Editing a nanobody against ribosomal protein bS6

A tryptophan on a beta strand is the landmark of this site on bS6, a protein of the bacterial small ribosomal subunit. Around it lie hydrophobic side chains, several basic residues and an accessible stretch of backbone. Nothing here was measured: all structures and outcomes come from computational prediction.

Target sequence: MKMRKYEMMVIFRPELSDEELDAQENLLKESVESKGGKWIETVKWGKRKFAYPIMKLTEGYYYIYYFYLPGSEVLNLKNEIKLNDKILRFMIVRKEEKRSVQ

Starting nanobody: QVQLQESGGGLVQAGDSLRLSCTTSGSTLSINFMGWFRQAPGEEREFGASISDDGDTNYADSVKGRFTISRDNAKNTVYLQMNSLKAEDTAVYYCAALDVELGPGLRATRYWGQGTQVTVSS

Predicted starting complex, target first:
């Protein structure tokens, strides 16, 4: 299967503890890997107030994740994330790969 | 268009301290997050530290306790105080900015500086 590199930004509810945020990362990692993907990196950008409320919340935790995933599985991953009530917003963007030769 | 300019890199001895600065400039743009990443020779770029416009900070385990990120919003500048430097801290250090727009969807724009070399000799 063709693997692609993805960048996924996730905004979590503000009331999550550090332990709950770690658990959410592990769930996402397990979902990616169960679909034949490979987790690369987690970037914690931190907690930030929103310019306007989202679902009556004024802030959230911002994470960016990097992983490989078969392109055919992206919709399945998105559908799982949509069911996660700890996630306020998310975005998945395909990243261009550098040429691997020369 | 946001532009980032790093400064403060150089050659130091193991155990020394060094302070990096990153100044933002450009049009009237709100920056949600600033951060420092680093890339050692032959390695992939890795996260080091981040700070929100509210002052919330996060660190990679490899630098926690030794590096401190801080921000001066009046000067549009973010700093990375690096203490107890080790040879493995040798890398090009990149300033990064993340501007996030939350509407019906989500839009994120990332900005990168040109990088500043930090070399730590034993």
């Amino acid at each position: 299967m063709k693997m692609r590199k993805y960048e996924m930004m996730v905004i979590f509810r503000p009331e999550l503890s550090d332990e709950e945020l770690d658990a959410q990362e592990n769930l996402l990692k397990e979902s990616v890997e169960s679909k034949g993907g490979k987790w690369i990196e987690t970037v914690k950008w931190g907690k930030r107030k929103f310019a306007y409320p989202i679902m009556k919340l004024t802030e959230g935790y911002y994470y960016i994740y990097y992983f490989y995933l078969p392109g055919s599985e992206v919709l399945n991953l998105k559908n799982e994330i949509k069911l996660n009530d700890k996630i306020l917003r998310f975005m998945i963007v395909r990243k261009e790969e550098k040429r691997s030769v020369q | 268009q946001v532009q980032l300019q790093e400064s403060g890199g150089g050659l130091v001895q193991a155990g020394d301290s060094l302070r990096l600065s990153c100044t933002t400039s450009g049009s009237t743009l709100s920056i949600n997050f600033m951060g420092w990443f680093r890339q050692a020779p032959g390695e992939e770029r890795e996260f080091g530290a981040s700070i929100s416009d509210d002052g919330d900070t996060n660190y990679a385990d490899s630098v926690k306790g030794r590096f401190t990120i801080s921000r001066d919003n009046a000067k549009n500048t973010v700093y990375l105080q690096m203490n107890s430097l080790k040879a493995e801290d040798t890398a090009v250090y990149y300033c990064a900015a993340l501007d996030v727009e939350l509407g019906p969807g989500l839009r994120a724009t990332r900005y990168w500086g040109q990088g500043t070399q930090v070399t730590v000799s034993s």

Numbering is sequential along each chain, rather than by an antibody scheme, and residues belong to the binder unless marked as the target's. At the outset, F33, F37 and L98 surround that tryptophan, the target's W45. CDR2 follows the target's backbone from K44 to K49, while CDR3 covers the patch around target M9 and I11. Each design is compared with the current lead, initially the starting nanobody.

L102F, in CDR3, is predicted to be damaging. The leucine rests against target I11, F50 and I54, whereas the phenylalanine design has no reliable binding pose. A rigid ring may be too bulky here.

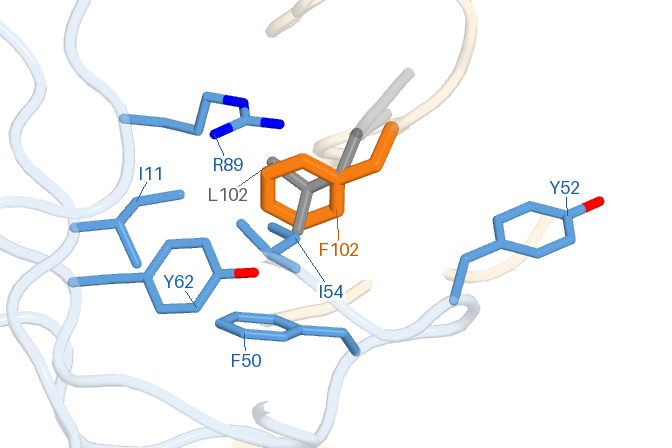
L102F near target I11, F50 and I54, with the old side chain gray, the new one orange and target residues blue. These views use one predicted model apiece and draw its polar contacts as dashes; a bond that most other predictions lack is treated as absent in the text.

N32S/R107H is predicted to be advantageous and becomes the current lead. In CDR1, serine lies against target R48 just as asparagine did. In CDR3, histidine grazes target M91, where arginine had no stable contact, and R110 gains contact with target Y66. Neither edit can be credited separately.

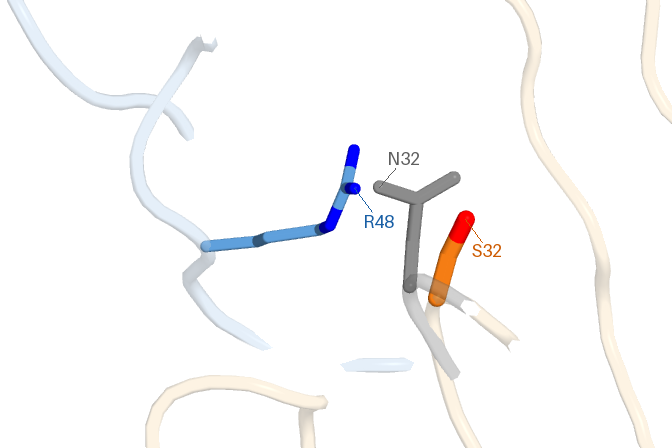
N32S beside target R48.

The prediction for L102I is that it is tolerated, with no real change, so the lead stays. Isoleucine keeps the contacts with target I11, F50 and I54, suggesting that this patch accepts either aliphatic shape at leucine's size.

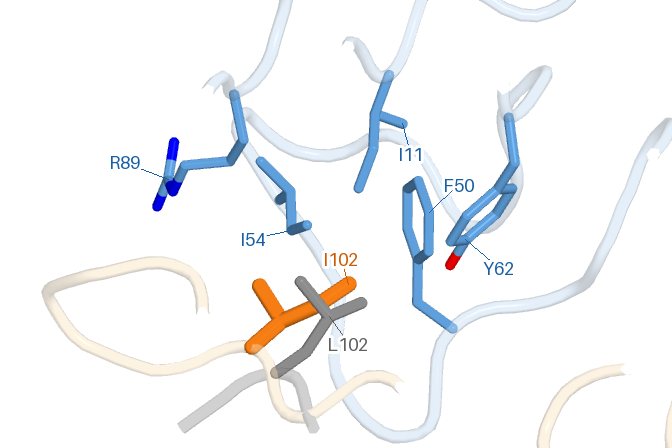
L102I among target I11, F50 and I54.

A97Q/R110K, both in CDR3, is predicted to be severely damaging. In the lead, A97 just reaches target W45, while R110 lies against W45 and hydrogen-bonds to target Y66. The edited design yields no dependable pose. Glutamine may crowd the tryptophan, or lysine may replace arginine poorly.

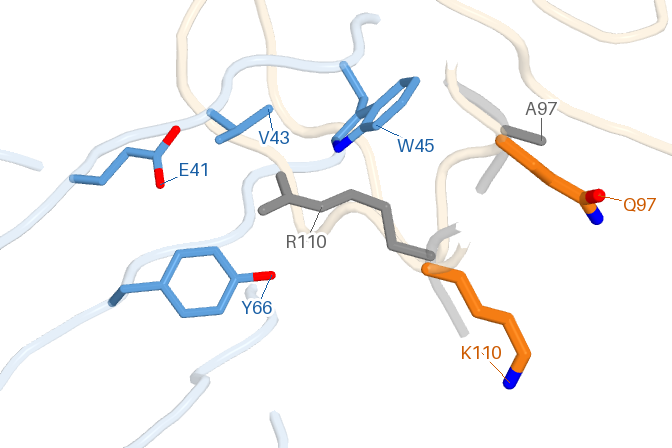
A97Q/R110K overlaid on the lead's pose, near target W45 and Y66.

D56S in CDR2 is predicted to be tolerated, leaving the lead in place. Both side chains only brush target K47, so the acid seems dispensable. Elsewhere, N58 gains a hydrogen bond to that lysine's backbone, but D61 approaches the like-charged target D18 and L102 loses target I54.

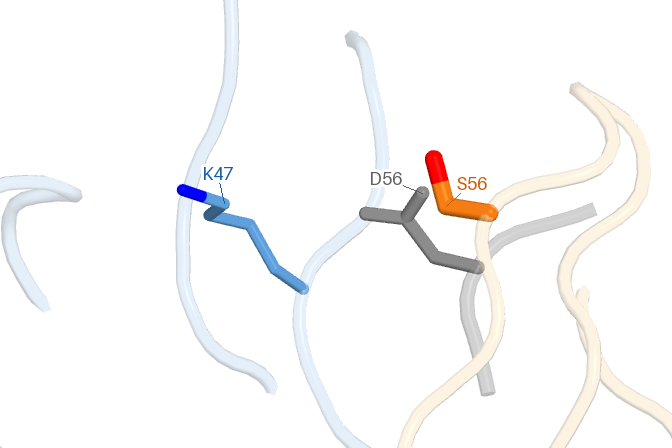
D56S beside target K47.

For L106D in CDR3, the predicted effect is neutral, and the lead is unchanged. Leucine touches target M9, I11, F90 and M91. Aspartate keeps only M91 but forms a salt bridge with target R89, while L102 slips off target F50 and I54. The charge pair plausibly offsets the lost hydrophobic contact.

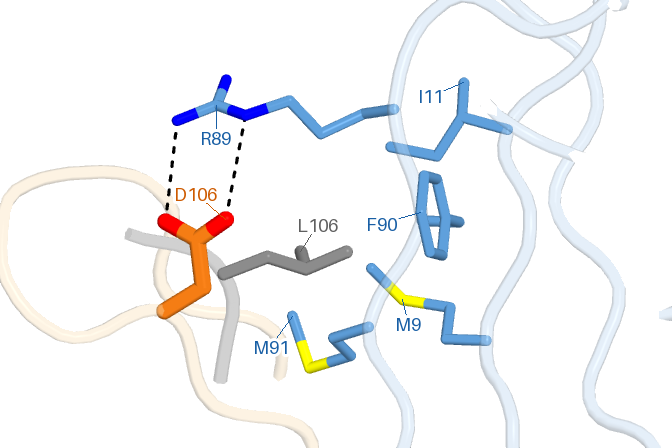
L106D near target M9, I11, R89, F90 and M91.

S32R/L98F is predicted to be highly damaging. The lead places S32 against target R48 and CDR3's L98 against target W45 and I64; with both enlarged, no credible pose emerges. Repulsion between arginines and crowding by the ring are both possible causes.

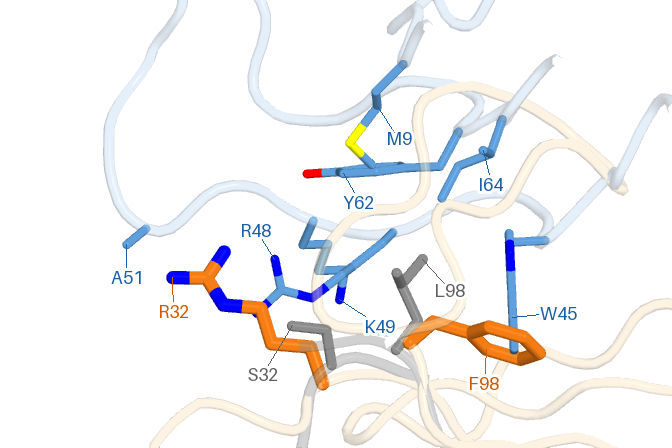
S32R/L98F superimposed on the lead's pose, near target W45, R48 and I64.

With N58H/L102I, the predicted effect is severely damaging. N58 in CDR2 lightly touches target K44, W45 and G46, and L102 meets target I11, F50 and I54, but the new design cannot be placed with confidence. Since L102I alone is tolerated, suspicion falls on the histidine, perhaps too large beside the strand, or on the combination.

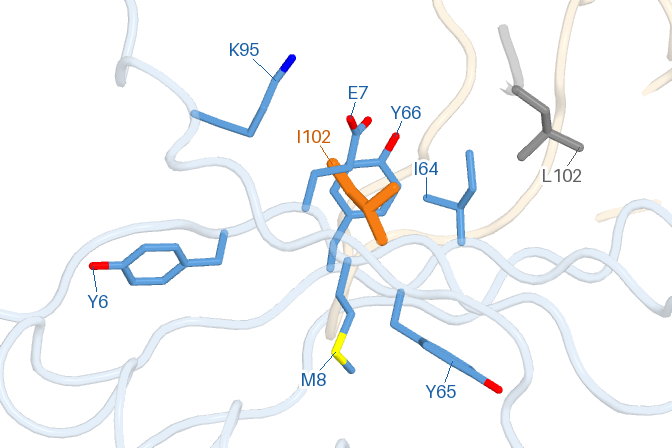
L102I in the N58H/L102I design, overlaid on the lead's pose, with target E7, I64 and Y66 among the residues drawn.

R110I is predicted to be advantageous. Arginine touches target W45 and hydrogen-bonds to target Y66; isoleucine gives up Y66, keeps W45 and adds target I64. Compact hydrophobic contact appears to be worth more here than the polar bond. The current lead now carries N32S/R107H/R110I.

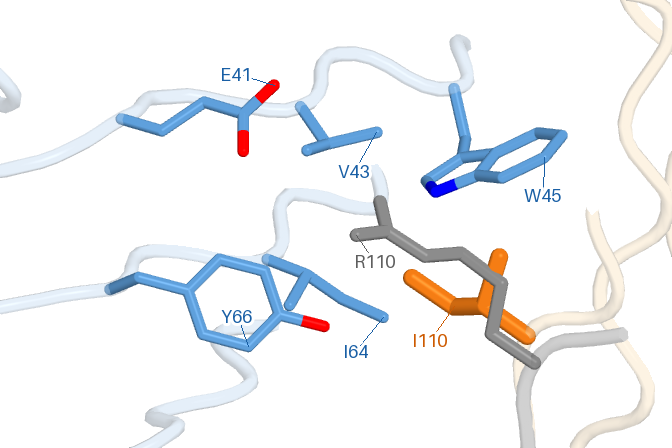
R110I near target W45, I64 and Y66.

S32D/I110K is predicted to be damaging. Aspartate adds a salt bridge to the existing contact with target R48. Lysine pairs with target E7 and hydrogen-bonds to target Y66, but abandons target W45 and I64, and framework R45 loses its salt bridge to target E41. Whichever edit is responsible, new charge pairs do not guarantee a better design.

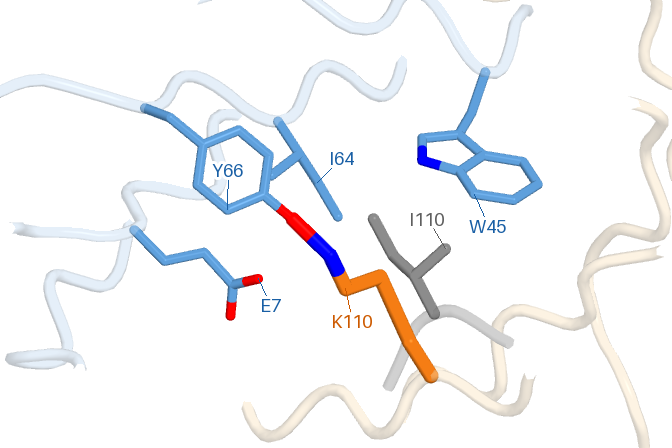
I110K near target E7, W45, I64 and Y66.

For S32N/I110Y, the prediction is damaging. Asparagine, like serine, touches target R48. Tyrosine keeps target I64 and hydrogen-bonds to target Y66 but loses target W45, while S52 and D54 lose packing on target R48 and K49. Losing the tryptophan could matter, although this design also undoes N32S.

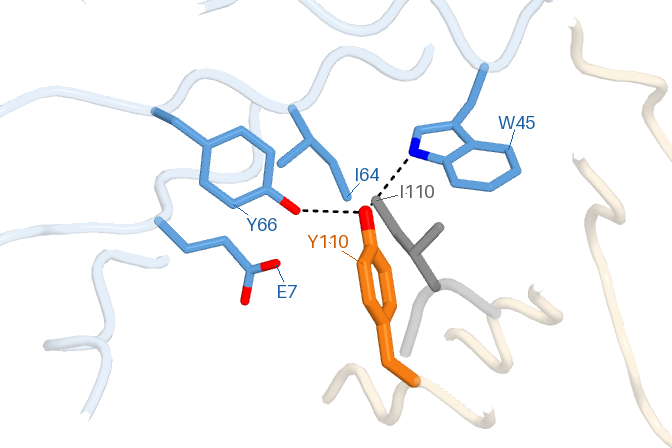
I110Y near target W45, I64 and Y66.

A97E is predicted to be damaging. Alanine skims target W45, whereas glutamate finds no stable partner, and D54 and N58 lose packing on target K49 and G46. Together with the glutamine design, this suggests that a long polar side chain fits poorly here.

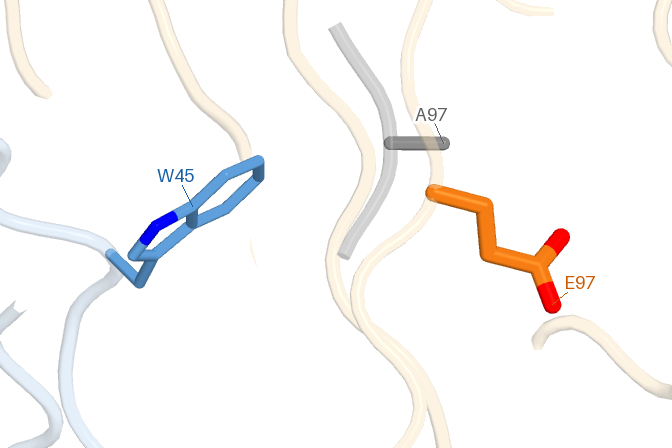
A97E beside target W45.

Prediction finds L106I advantageous, and it joins the current lead. Isoleucine retains target F90 and M91 and trades target M9 for R89, while the backbone of G103 gains a hydrogen bond to that arginine. Branching closer to the backbone may settle CDR3 against it.

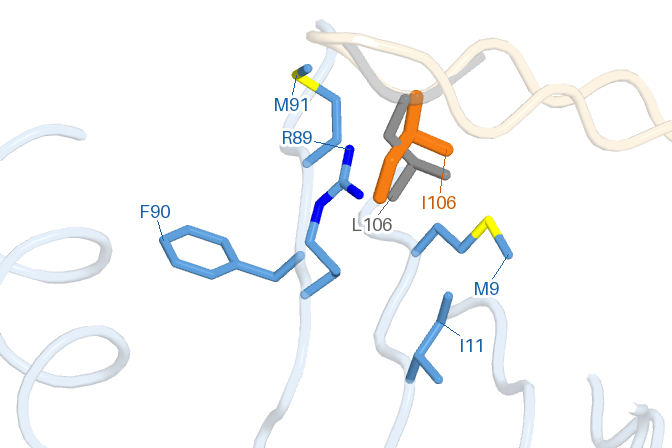
L106I near target M9, R89, F90 and M91.

The reversion H107R is predicted to be tolerated, and the lead keeps its histidine. Neither residue holds a lasting contact with the target. This hints that N32S drove the earlier paired gain, though the background has since changed.

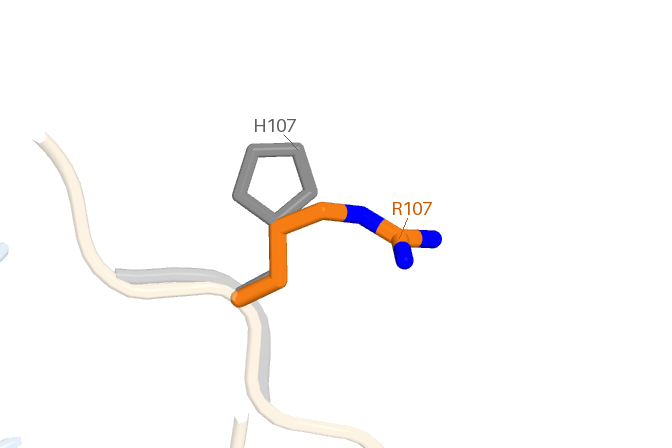
H107R, with no target residue close enough to be drawn.

F33S/G105D is predicted to be strongly damaging. F33 in CDR1 spans target W45, G46, K47, R48 and Y62, of which serine keeps only W45. In CDR3, G105 hydrogen-bonds through its backbone to target R89, a contact that aspartate loses. The pose shifts, and D54 lets go of target K49. Both edits remove contacts, so either could contribute.

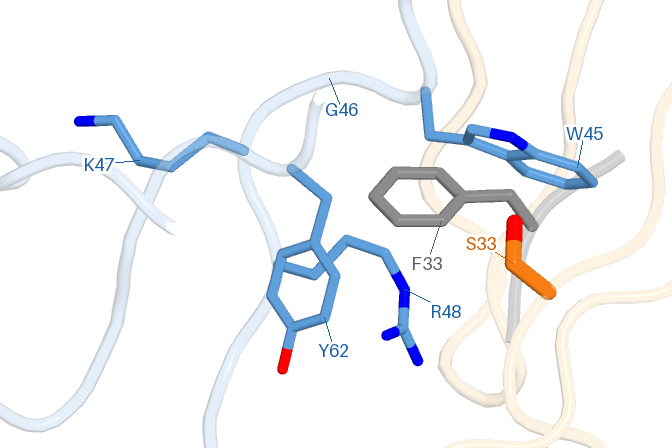
F33S near target W45, G46, K47, R48 and Y62.

On its own, F33L is predicted to be severely damaging. Leucine keeps target W45 and R48 but misses G46, K47 and Y62. S32 and S52 also lose target R48, and S50 loses its hydrogen bond to the backbone of target W45. Hydrophobicity alone seems insufficient: the broad ring probably helps hold neighbouring contacts in place.

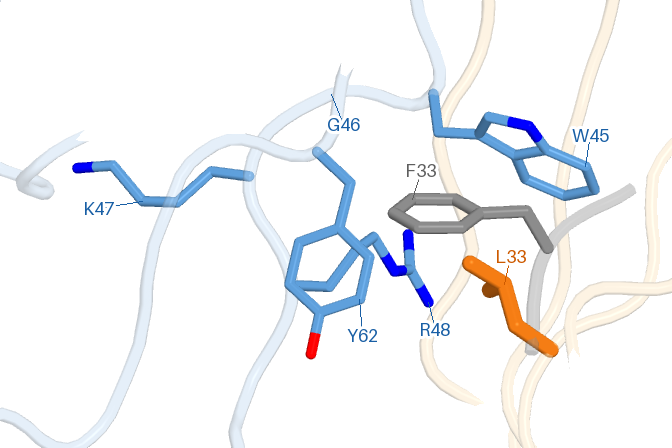
F33L near target W45, G46, K47, R48 and Y62.

The best design overall carries N32S/L106I/R107H/R110I. It is predicted to be far better than the starting nanobody, with a confidently modelled interface.

Final nanobody: QVQLQESGGGLVQAGDSLRLSCTTSGSTLSISFMGWFRQAPGEEREFGASISDDGDTNYADSVKGRFTISRDNAKNTVYLQMNSLKAEDTAVYYCAALDVELGPGIHATIYWGQGTQVTVSS

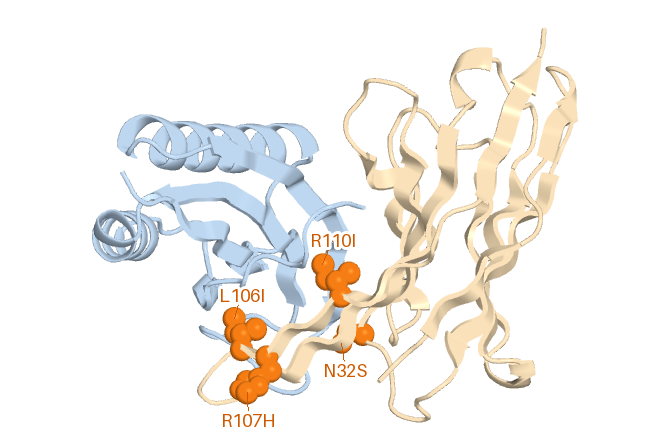
The final complex, with the target pale blue, the binder pale orange and side chains that differ from the start as orange spheres.

For this target, the predictions favor a hydrophobic cover over its W45 and I64, with phenylalanine at binder position 33, leucine at 98 and isoleucine at 110. They favor leucine or isoleucine at 102 for the target's I11 and F50, isoleucine at 106 for its R89, F90 and M91, and small residues at 32 and 97. The best model also keeps polar anchors that were not tested singly: S50 and D54 bond to the target's backbone, D53 pairs with target R48, and the backbones of G103 and G105 engage target R89. Positions 56 and 107 appear more forgiving.

The predictions argue against shrinking F33, putting phenylalanine at 102 or placing glutamate at 97. Paired edits also cast doubt on bulkier residues at 58 and 98, and on giving up contact with target W45 at 110 in exchange for polar bonds.